# Mutating a nanobody against ribonuclease VapC

Our target was ribonuclease VapC from Nitrospirales.

Target sequence: MNRPFLIDSDVLIDYLKGFDLACDLMETHIDRIGLSVITIAEIRAGIKGREEEQAFEQFLSAIPHYDVTRTIAEMGGDWVRQFGRSHGVEIPDALIAATAATHNLELKTLNTKHYPMIKDLAQAYQKS

Starting nanobody, numbered sequentially like the target: EVQLVESGGGLVQAGGSLRLSCVASGITVRRSMLAWYRQPPGNERDWVATIQPLIKAYADSVKGRFTVSRDNAKNTLYLQMNSLEPEDTATYYCWDKYRDIWGQGTLVTVSS

Here is the predicted structure of the unmutated complex.
């Protein structure tokens, strides 16, 4: 079985705007996509109206979510200690990376520089 | 130029069914974030349904009775309305969320 995907906020936002490459990624791999609760929080913080709120809630009911456990929190915190000064790694990204590591997920993001703890991470797609 | 043109409205008795169409030009419906809204007489526009590439979302008042869909070959968005009630009487609009473009609307009247 192929590794499930963990969709980062930037990719999910592109999907919600109808950007073709993000839609291709998510449609092609519908059975593999999931979200960190950190990403859910980031999207909810930007919701502006009832249509967005209802549509997002119904979207969430269709896909897996991954909670931040104590183990994930500890791993993420350790990575902020290791990479915070050198790479600007902050708690939200570190928790997403720790979620991906803990559940053996393939992170899909455009901000690869925020994830130095993930070796050989390529951008999910190229926006020109 | 993006255009959305609704059709299929009309008079229907309560309990009946009706299918609305929204033909798009200047965009493809396949990947668009499209929605149906309705404006009851003398009231504000209310959200009805949204279609996204992966999901369909519905207002509570229409859930289970209305179905949004698309036909990519005809570049057309549909709203199938079943078990119609007099409270569904409204002008129905399709909307391109990203571009904030509205159609001109099609009137649906549900009589008791």
């Amino acid at each position: 079985m192929n590794r499930p995907f963990l969709i980062d906020s930037d990719v999910l936002i592109d999907y919600l705007k109808g950007f073709d490459l993000a839609c291709d990624l998510m449609e092609t791999h519908i059975d593999r996509i999931g979200l960190s609760v950190i990403t859910i929080a980031e999207i909810r913080a930007g919701i502006k109206g009832r249509e967005e709120e209802q549509a997002f809630e119904q979207f969430l009911s269709a896909i897996p979510h991954y909670d931040v456990t104590r183990t994930i929190a500890e791993m993420g915190g350790d990575w902020v200690r290791q990479f915070g000064r050198s790479h600007g790694v902050e708690i939200p990204d570190a928790l997403i990376a720790a979620t991906a590591a803990t559940h053996n997920l393939e992170l899909k993001t455009l901000n690869t520089k925020h994830y130095p703890m993930i070796k050989d991470l390529a951008q999910a797609y190229q926006k020109s | 130029e993006v255009q959305l043109v609704e059709s299929g409205g009309g008079l229907v008795q309560a309990g009946g069914s009706l299918r609305l169409s929204c033909v798009a030009s200047g965009i493809t419906v396949r990947r668009s974030m499209l929605a149906w809204y309705r404006q009851p007489p003398g009231n504000e526009r209310d959200w009805v349904a949204t279609i996204q590439p992966l999901i369909k979302a519905y207002a509570d008042s229409v859930k289970g009775r209305f179905t949004v869909s698309r036909d990519n070959a005809k570049n057309t968005l549909y709203l199938q309305m079943n078990s119609l009630e007099p409270e569904d009487t409204a002008t129905y609009y399709c909307w391109d969320k990203y571009r904030d473009i509205w159609g001109q609307g099609t009137l649906v009247t549900v009589s008791s």

Every structure and every effect you will meet here was predicted by computer rather than measured.

## 1. Q52→Y

We began in the nanobody's CDR2 with Q52→Y, which was predicted to be very harmful. The glutamine had hydrogen-bonded to the target's Y15. With tyrosine there, the nanobody found no reliable placement, so we had no new contacts to explain the loss.

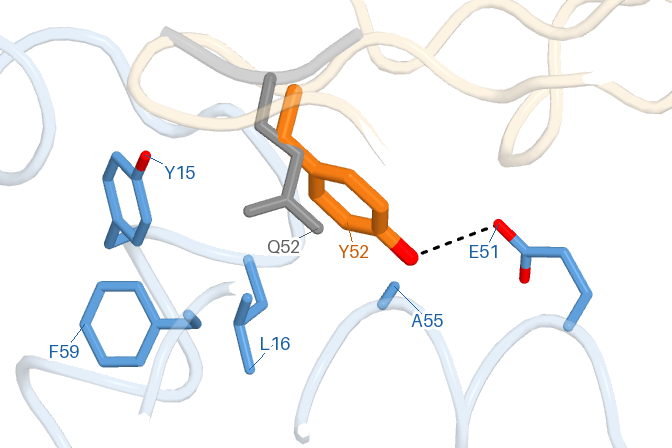
Q52→Y near the target's Y15, L16 and E51, with the old side chain gray, the new one orange and target residues blue. Here and below, any dashes link polar atoms that lie close in one sampled model; the description keeps to bonds found in a majority of the models.

## 2. T50→W and Y58→E

Together, the CDR2 mutations T50→W and Y58→E were predicted to do serious harm. T50 had packed against and hydrogen-bonded to the target's E51, while the backbone of Y58 bonded to the target's Q58. The mutant's position was uncertain. Tryptophan may have been too bulky, but we could not separate the two mutations.

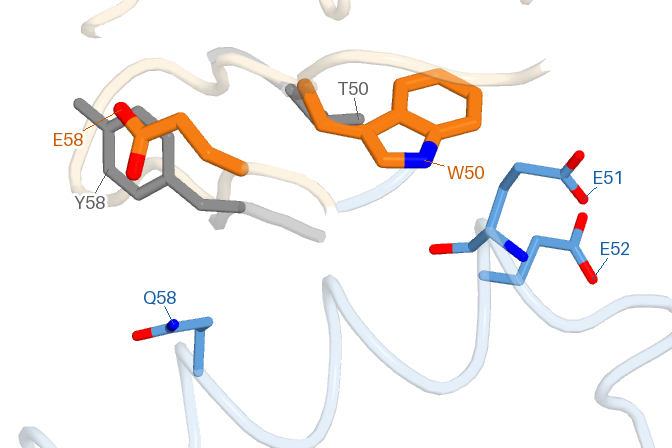
T50→W and Y58→E with the target's E51, E52 and Q58.

## 3. R31→A

In CDR1, R31→A was predicted to be severely harmful. Consider what that arginine had been doing: it formed salt bridges with the target's D20, D24 and E27, an acidic stripe along one helix. Alanine left no dependable pose, suggesting that this starting design leaned on those charge pairs.

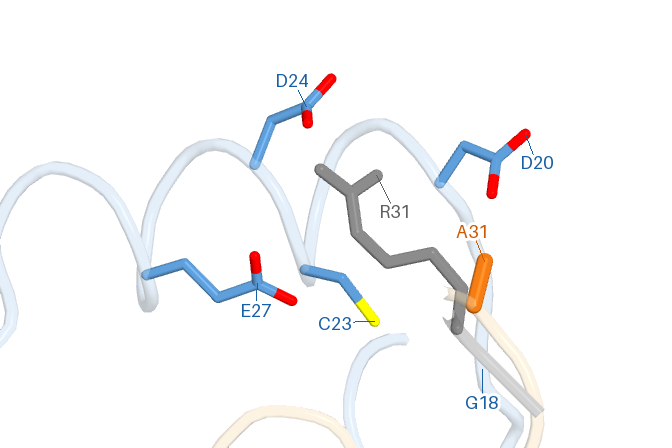
R31→A, overlaid on the earlier design's pose, with the target's D20, D24 and E27.

## 4. V29→I

Adding one carbon in CDR1, through V29→I, was predicted to be harmful. The valine had no consistent contact with the target, yet the mutant's placement became doubtful. Perhaps the loop changed shape; the contacts could not tell us.

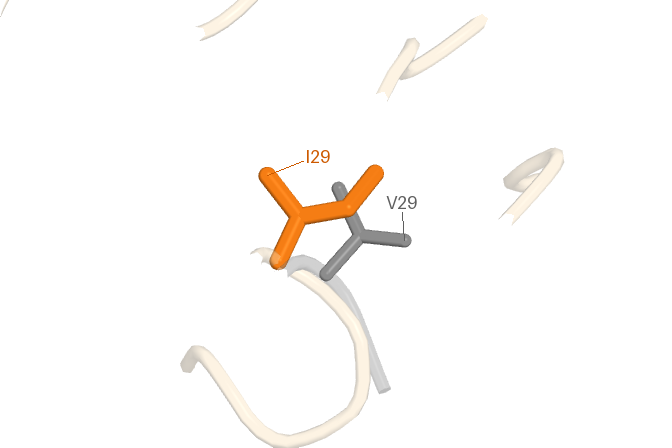
V29→I, with no target residue near enough to be drawn.

## 5. R31→F and A57→T

Next came R31→F with A57→T, and the prediction was strongly harmful. Phenylalanine could not replace the arginine's salt bridges, and threonine added a branch where CDR2 had rested against the target's A55 and Q58. No clear pose emerged, and either mutation could have contributed.

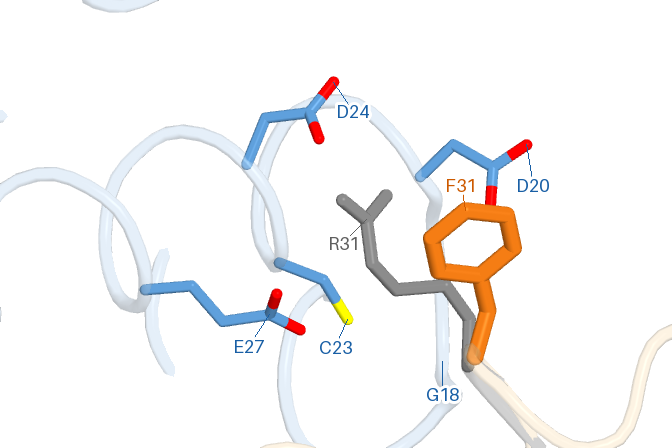
R31→F, overlaid on the earlier design's pose, with the target's D20, C23, D24 and E27.

## 6. T50→S

On its own, T50→S was predicted to be very harmful. Serine kept a hydroxyl that could in principle bond to the target's E51, but the complex was no longer well defined. Threonine's methyl group may have supplied packing or held that hydroxyl in place.

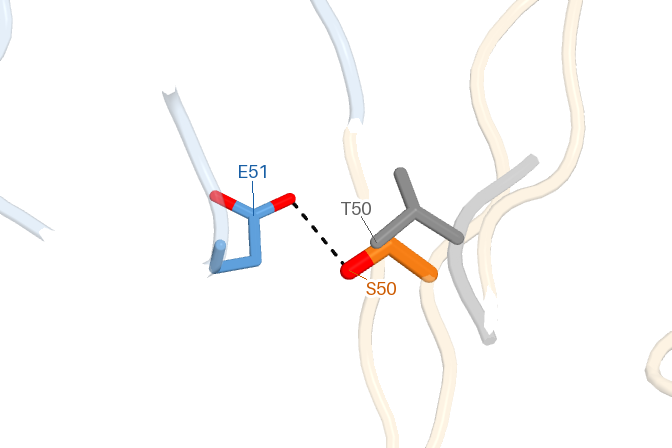
T50→S beside the target's E51.

## 7. Q52→F

The mutation Q52→F was predicted to be greatly helpful. It traded a hydrogen bond to the target's Y15 for packing against both Y15 and L16. Nearby, the nanobody's L54 gained contact with the target's F59 and A62, and its I55 with A55, although P53 lost some packing.

A nonpolar ring seemed to suit this hydrophobic patch. Why had tyrosine fared so differently? Possibly its hydroxyl did not fit these particular surroundings. This mutant became the best design so far.

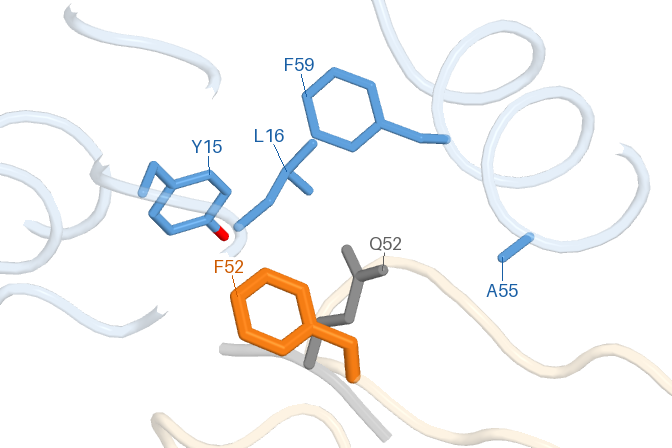
Q52→F with the target's Y15, L16, A55 and F59.

## 8. R31→S, P53→V and L54→G

Combining R31→S, P53→V and L54→G was predicted to cause major harm. The mutant gave up the arginine's salt bridges, a rigid proline that grazed the target's Y15, and the leucine that lay against its F59 and A62. It had no convincing pose, and we could not apportion the blame.

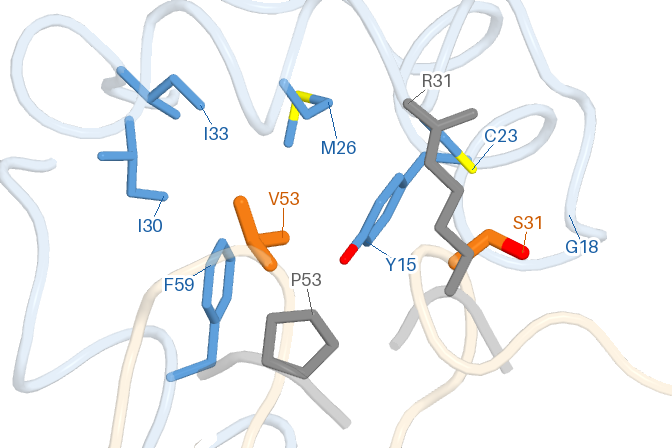
R31→S and P53→V with target residues including Y15, C23, M26 and I30.

## 9. S32→K and Y98→G

For S32→K in CDR1 with Y98→G in CDR3, the predicted effect was very harmful. Y98 had leaned on the target's K17, whereas neither new residue made a lasting contact. The nanobody shifted: its F52 left the target's Y15, and its R30 swapped the target's E27 for D20. That rearrangement may have been the cost.

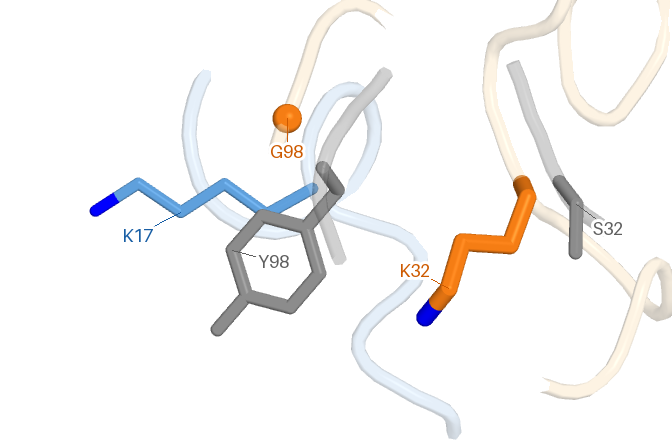
Y98→G and S32→K with the target's K17.

## 10. M33→A, F52→Y and Y98→G

The trio M33→A, F52→Y and Y98→G was predicted to be helpful. In CDR1, M33 had packed on the target's L16; alanine only brushed G18 and C23. G98 sat lightly against the target's K17, G18 and F19. Y52 kept the ring's packing, reached the target's A55, and hydrogen-bonded to E51 and the backbone of L16.

Recall that tyrosine had been harmful in the starting design. Trimming the other two side chains may have made room for it or let the surfaces settle together, though no mutation could claim the gain alone. We carried all three forward.

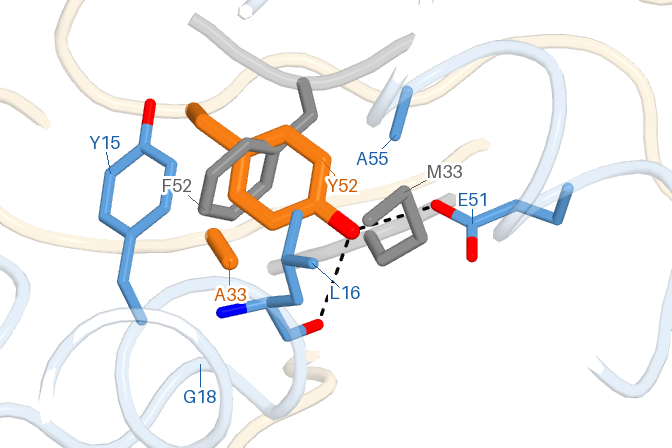
F52→Y and M33→A with the target's Y15, L16, G18, E51 and A55.

## 11. Y52→W, A57→L and G98→F

Enlarging three residues, with Y52→W, A57→L and G98→F, was predicted to be highly harmful. Y52 had already fitted among the target's Y15, L16 and A55, and A57 had lain against its Q54 and A55. The mutant had no trustworthy placement, plausibly because of crowding at one or more sites.

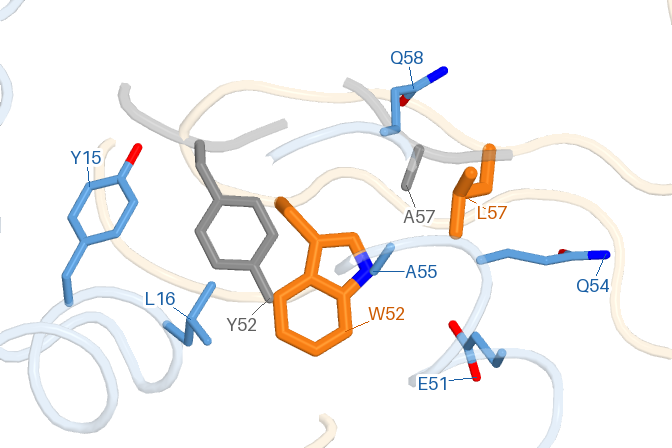
Y52→W and A57→L with target residues including Y15, L16, Q54 and A55.

## 12. R31→Y, A33→V and Y52→R

Great harm was predicted for R31→Y, A33→V and Y52→R together. These removed a salt bridge to the target's D24, added bulk near its G18 and C23, and replaced the ring on its Y15 and L16 with a charged side chain. Without a settled pose, each remained a suspect.

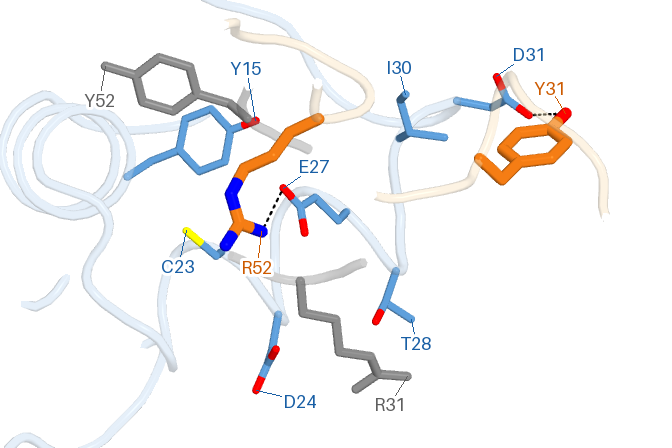
Y52→R and R31→Y with target residues including Y15, C23, D24 and E27.

## 13. G98→E

Back in CDR3, G98→E was predicted to be harmful. The glutamate actually made fuller contact than glycine, packing on the target's G18, F19 and D20 and hydrogen-bonding to the backbone of D20. But it also put a negative charge beside that aspartate, and repulsion probably outweighed the extra contact.

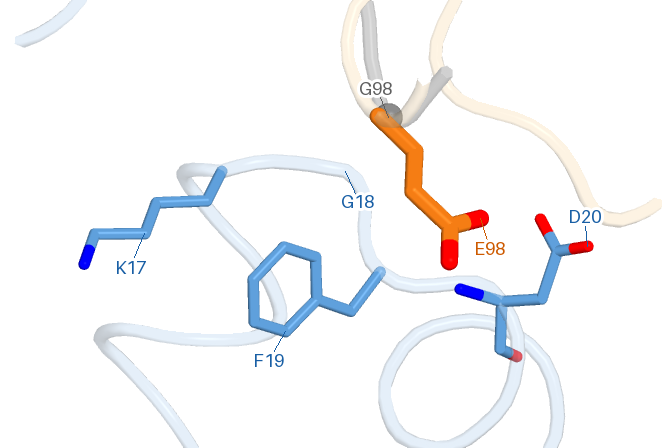
G98→E with the target's K17, G18, F19 and D20.

## 14. Y52→F

Removing a hydroxyl with Y52→F was predicted to be harmless, leaving things about level. The ring still packed on the target's Y15, L16 and A55, but both hydrogen bonds disappeared. They apparently added little overall, hinting that the gain in mutant 10 owed more to positions 33 and 98. The best design so far kept its tyrosine.

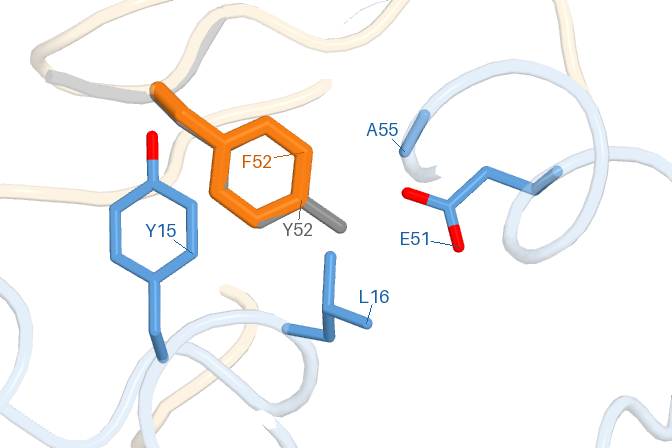
Y52→F with the target's Y15, L16, E51 and A55.

## 15. R31→A and S32→K

Paired in CDR1, R31→A and S32→K were predicted to be helpful. Position 31 lost its salt bridge with the target's D24 but still touched E27. Where serine had made no regular contact, lysine now packed against the target's D20.

Notice that both mutations had appeared in harmful mutants earlier. By now R31 had only one salt bridge to lose, and K32 may have compensated by keeping positive charge near the acidic stripe. The pair joined the best design so far.

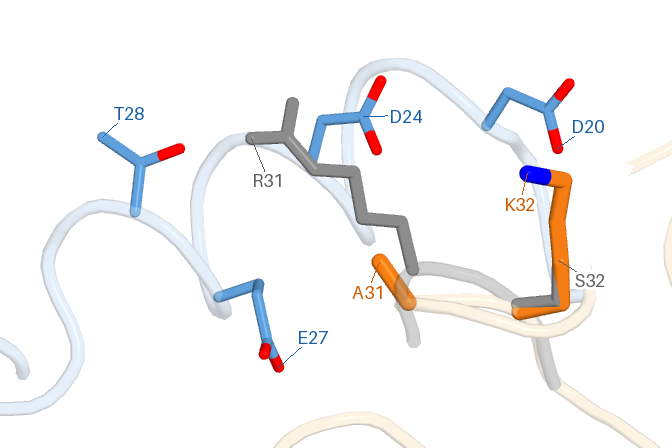
R31→A and S32→K with the target's D20, D24 and E27.

## 16. I55→E, Y58→V and G98→E

Taken together, I55→E, Y58→V and G98→E were predicted to be very harmful. I55 had packed on the target's A55 and Q58; its replacement brought a charge against the hydrophobic F59. E98 again sat beside the target's D20. V58 gained a backbone hydrogen bond to the target's Q54, while the nanobody's K63 lost its bond there. The two glutamates seemed the likeliest culprits.

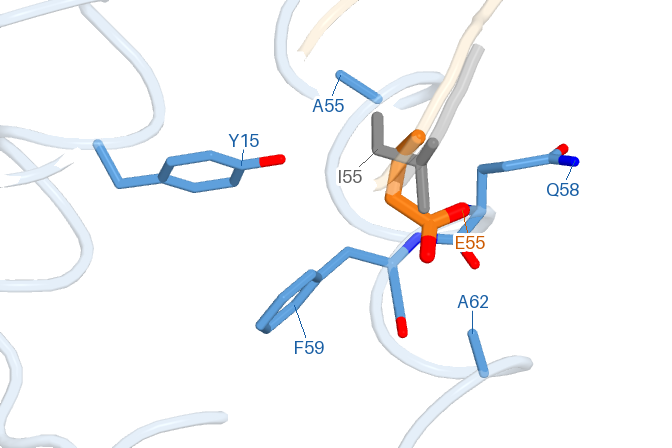
I55→E with target residues including Y15, A55, Q58 and F59.

## 17. T50→K and I55→A

With T50→K and I55→A, the prediction was severe harm. You might expect lysine to suit the target's E51, but it replaced a compact hydrogen-bonding partner with a long one, while alanine cut back the side chain lying on the target's A55 and Q58. The placement was too uncertain to show which mattered.

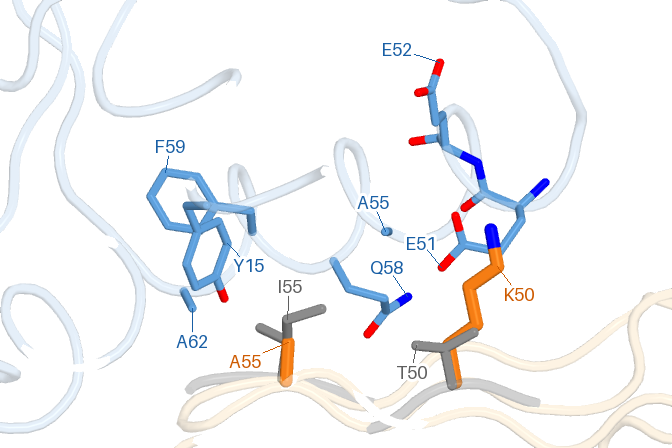
I55→A and T50→K, overlaid on the earlier design's pose, with target residues including E51, A55 and Q58.

## 18. Y52→V and Y58→P

The double mutation Y52→V and Y58→P was predicted to be strongly harmful. Valine retained only the contact with the target's Y15, and proline, like the tyrosine before it, just skimmed the target's Q54. The nanobody's T50 and A57 also lost packing. Proline may have distorted the backbone, but its effect was not isolated.

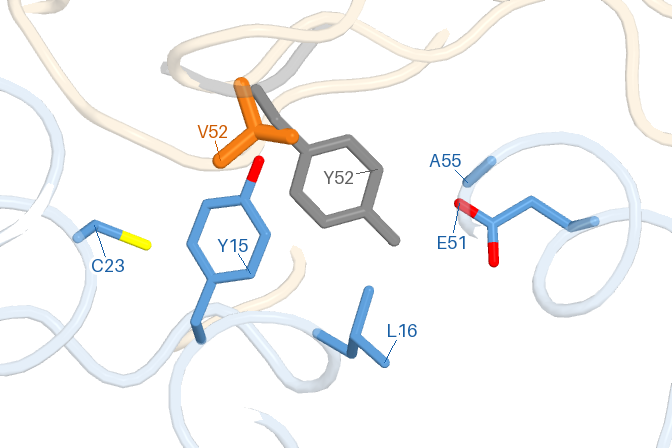
Y52→V with the target's Y15, L16, E51 and A55.

## 19. Y52→A

Shrinking the side chain with Y52→A was predicted to be harmless, with no real gain or loss. Alanine scarcely reached the target's Y15, but the nanobody's I55 picked up the target's Y15 and F59, and its L54 picked up A62. Those neighbours may have made up for the ring. So lost ring contacts alone seemed unlikely to explain mutant 18. We kept Y52.

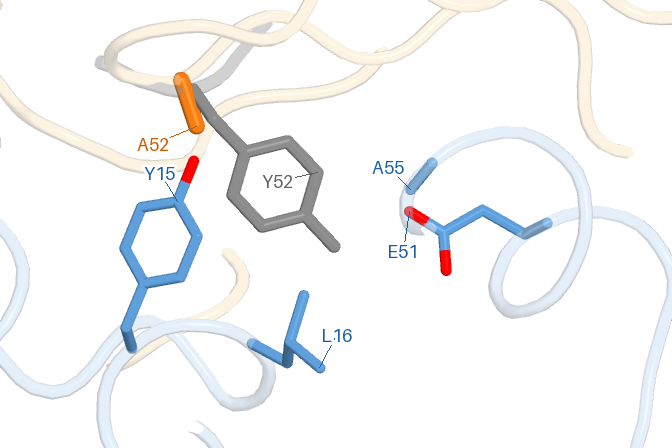
Y52→A with the target's Y15, L16, E51 and A55.

## What this target wants

The best design overall was mutant 15, carrying R31→A, S32→K, M33→A, Q52→Y and Y98→G. It was predicted to be far better than the start, with a confidently modelled interface.

Final sequence: EVQLVESGGGLVQAGGSLRLSCVASGITVRAKALAWYRQPPGNERDWVATIYPLIKAYADSVKGRFTVSRDNAKNTLYLQMNSLEPEDTATYYCWDKGRDIWGQGTLVTVSS

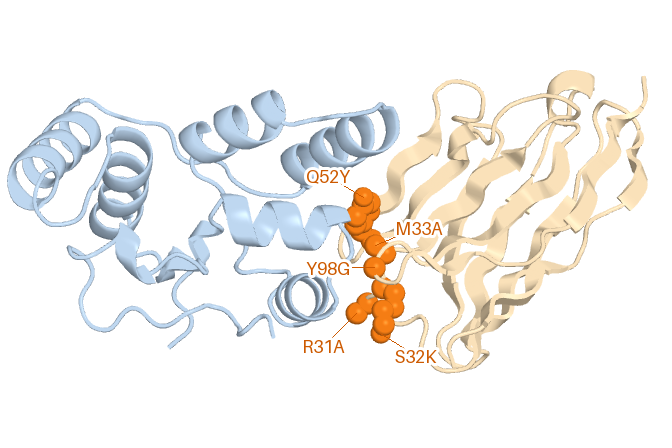
The whole final complex, target pale blue and nanobody pale orange, with side chains that differ from the start as orange spheres.

So what did the predictions favor? First, a largely nonpolar CDR2, with P53, L54 and I55 covering the target's Y15, M26, I30, A55 and F59. At nanobody position 52, phenylalanine greatly improved on glutamine; once the surroundings had changed, tyrosine, phenylalanine and even alanine did about equally well.

Second, they favored complementing the target's acids. Its E51 took a hydrogen bond from the nanobody's T50 and a salt bridge from K97, with framework W47 packed alongside. Its D20 met the nanobody's K32 and formed a salt bridge with R99. Small residues at nanobody positions 33 and 98 worked well in combination.

The predictions argued against replacing T50, placing an acid near the target's D20, stripping positive charge from CDR1 without compensation, and enlarging several interface residues at once. Above all, they favored judging each mutation in context, because the same side chain could appear in a harmful mutant early and a helpful one later.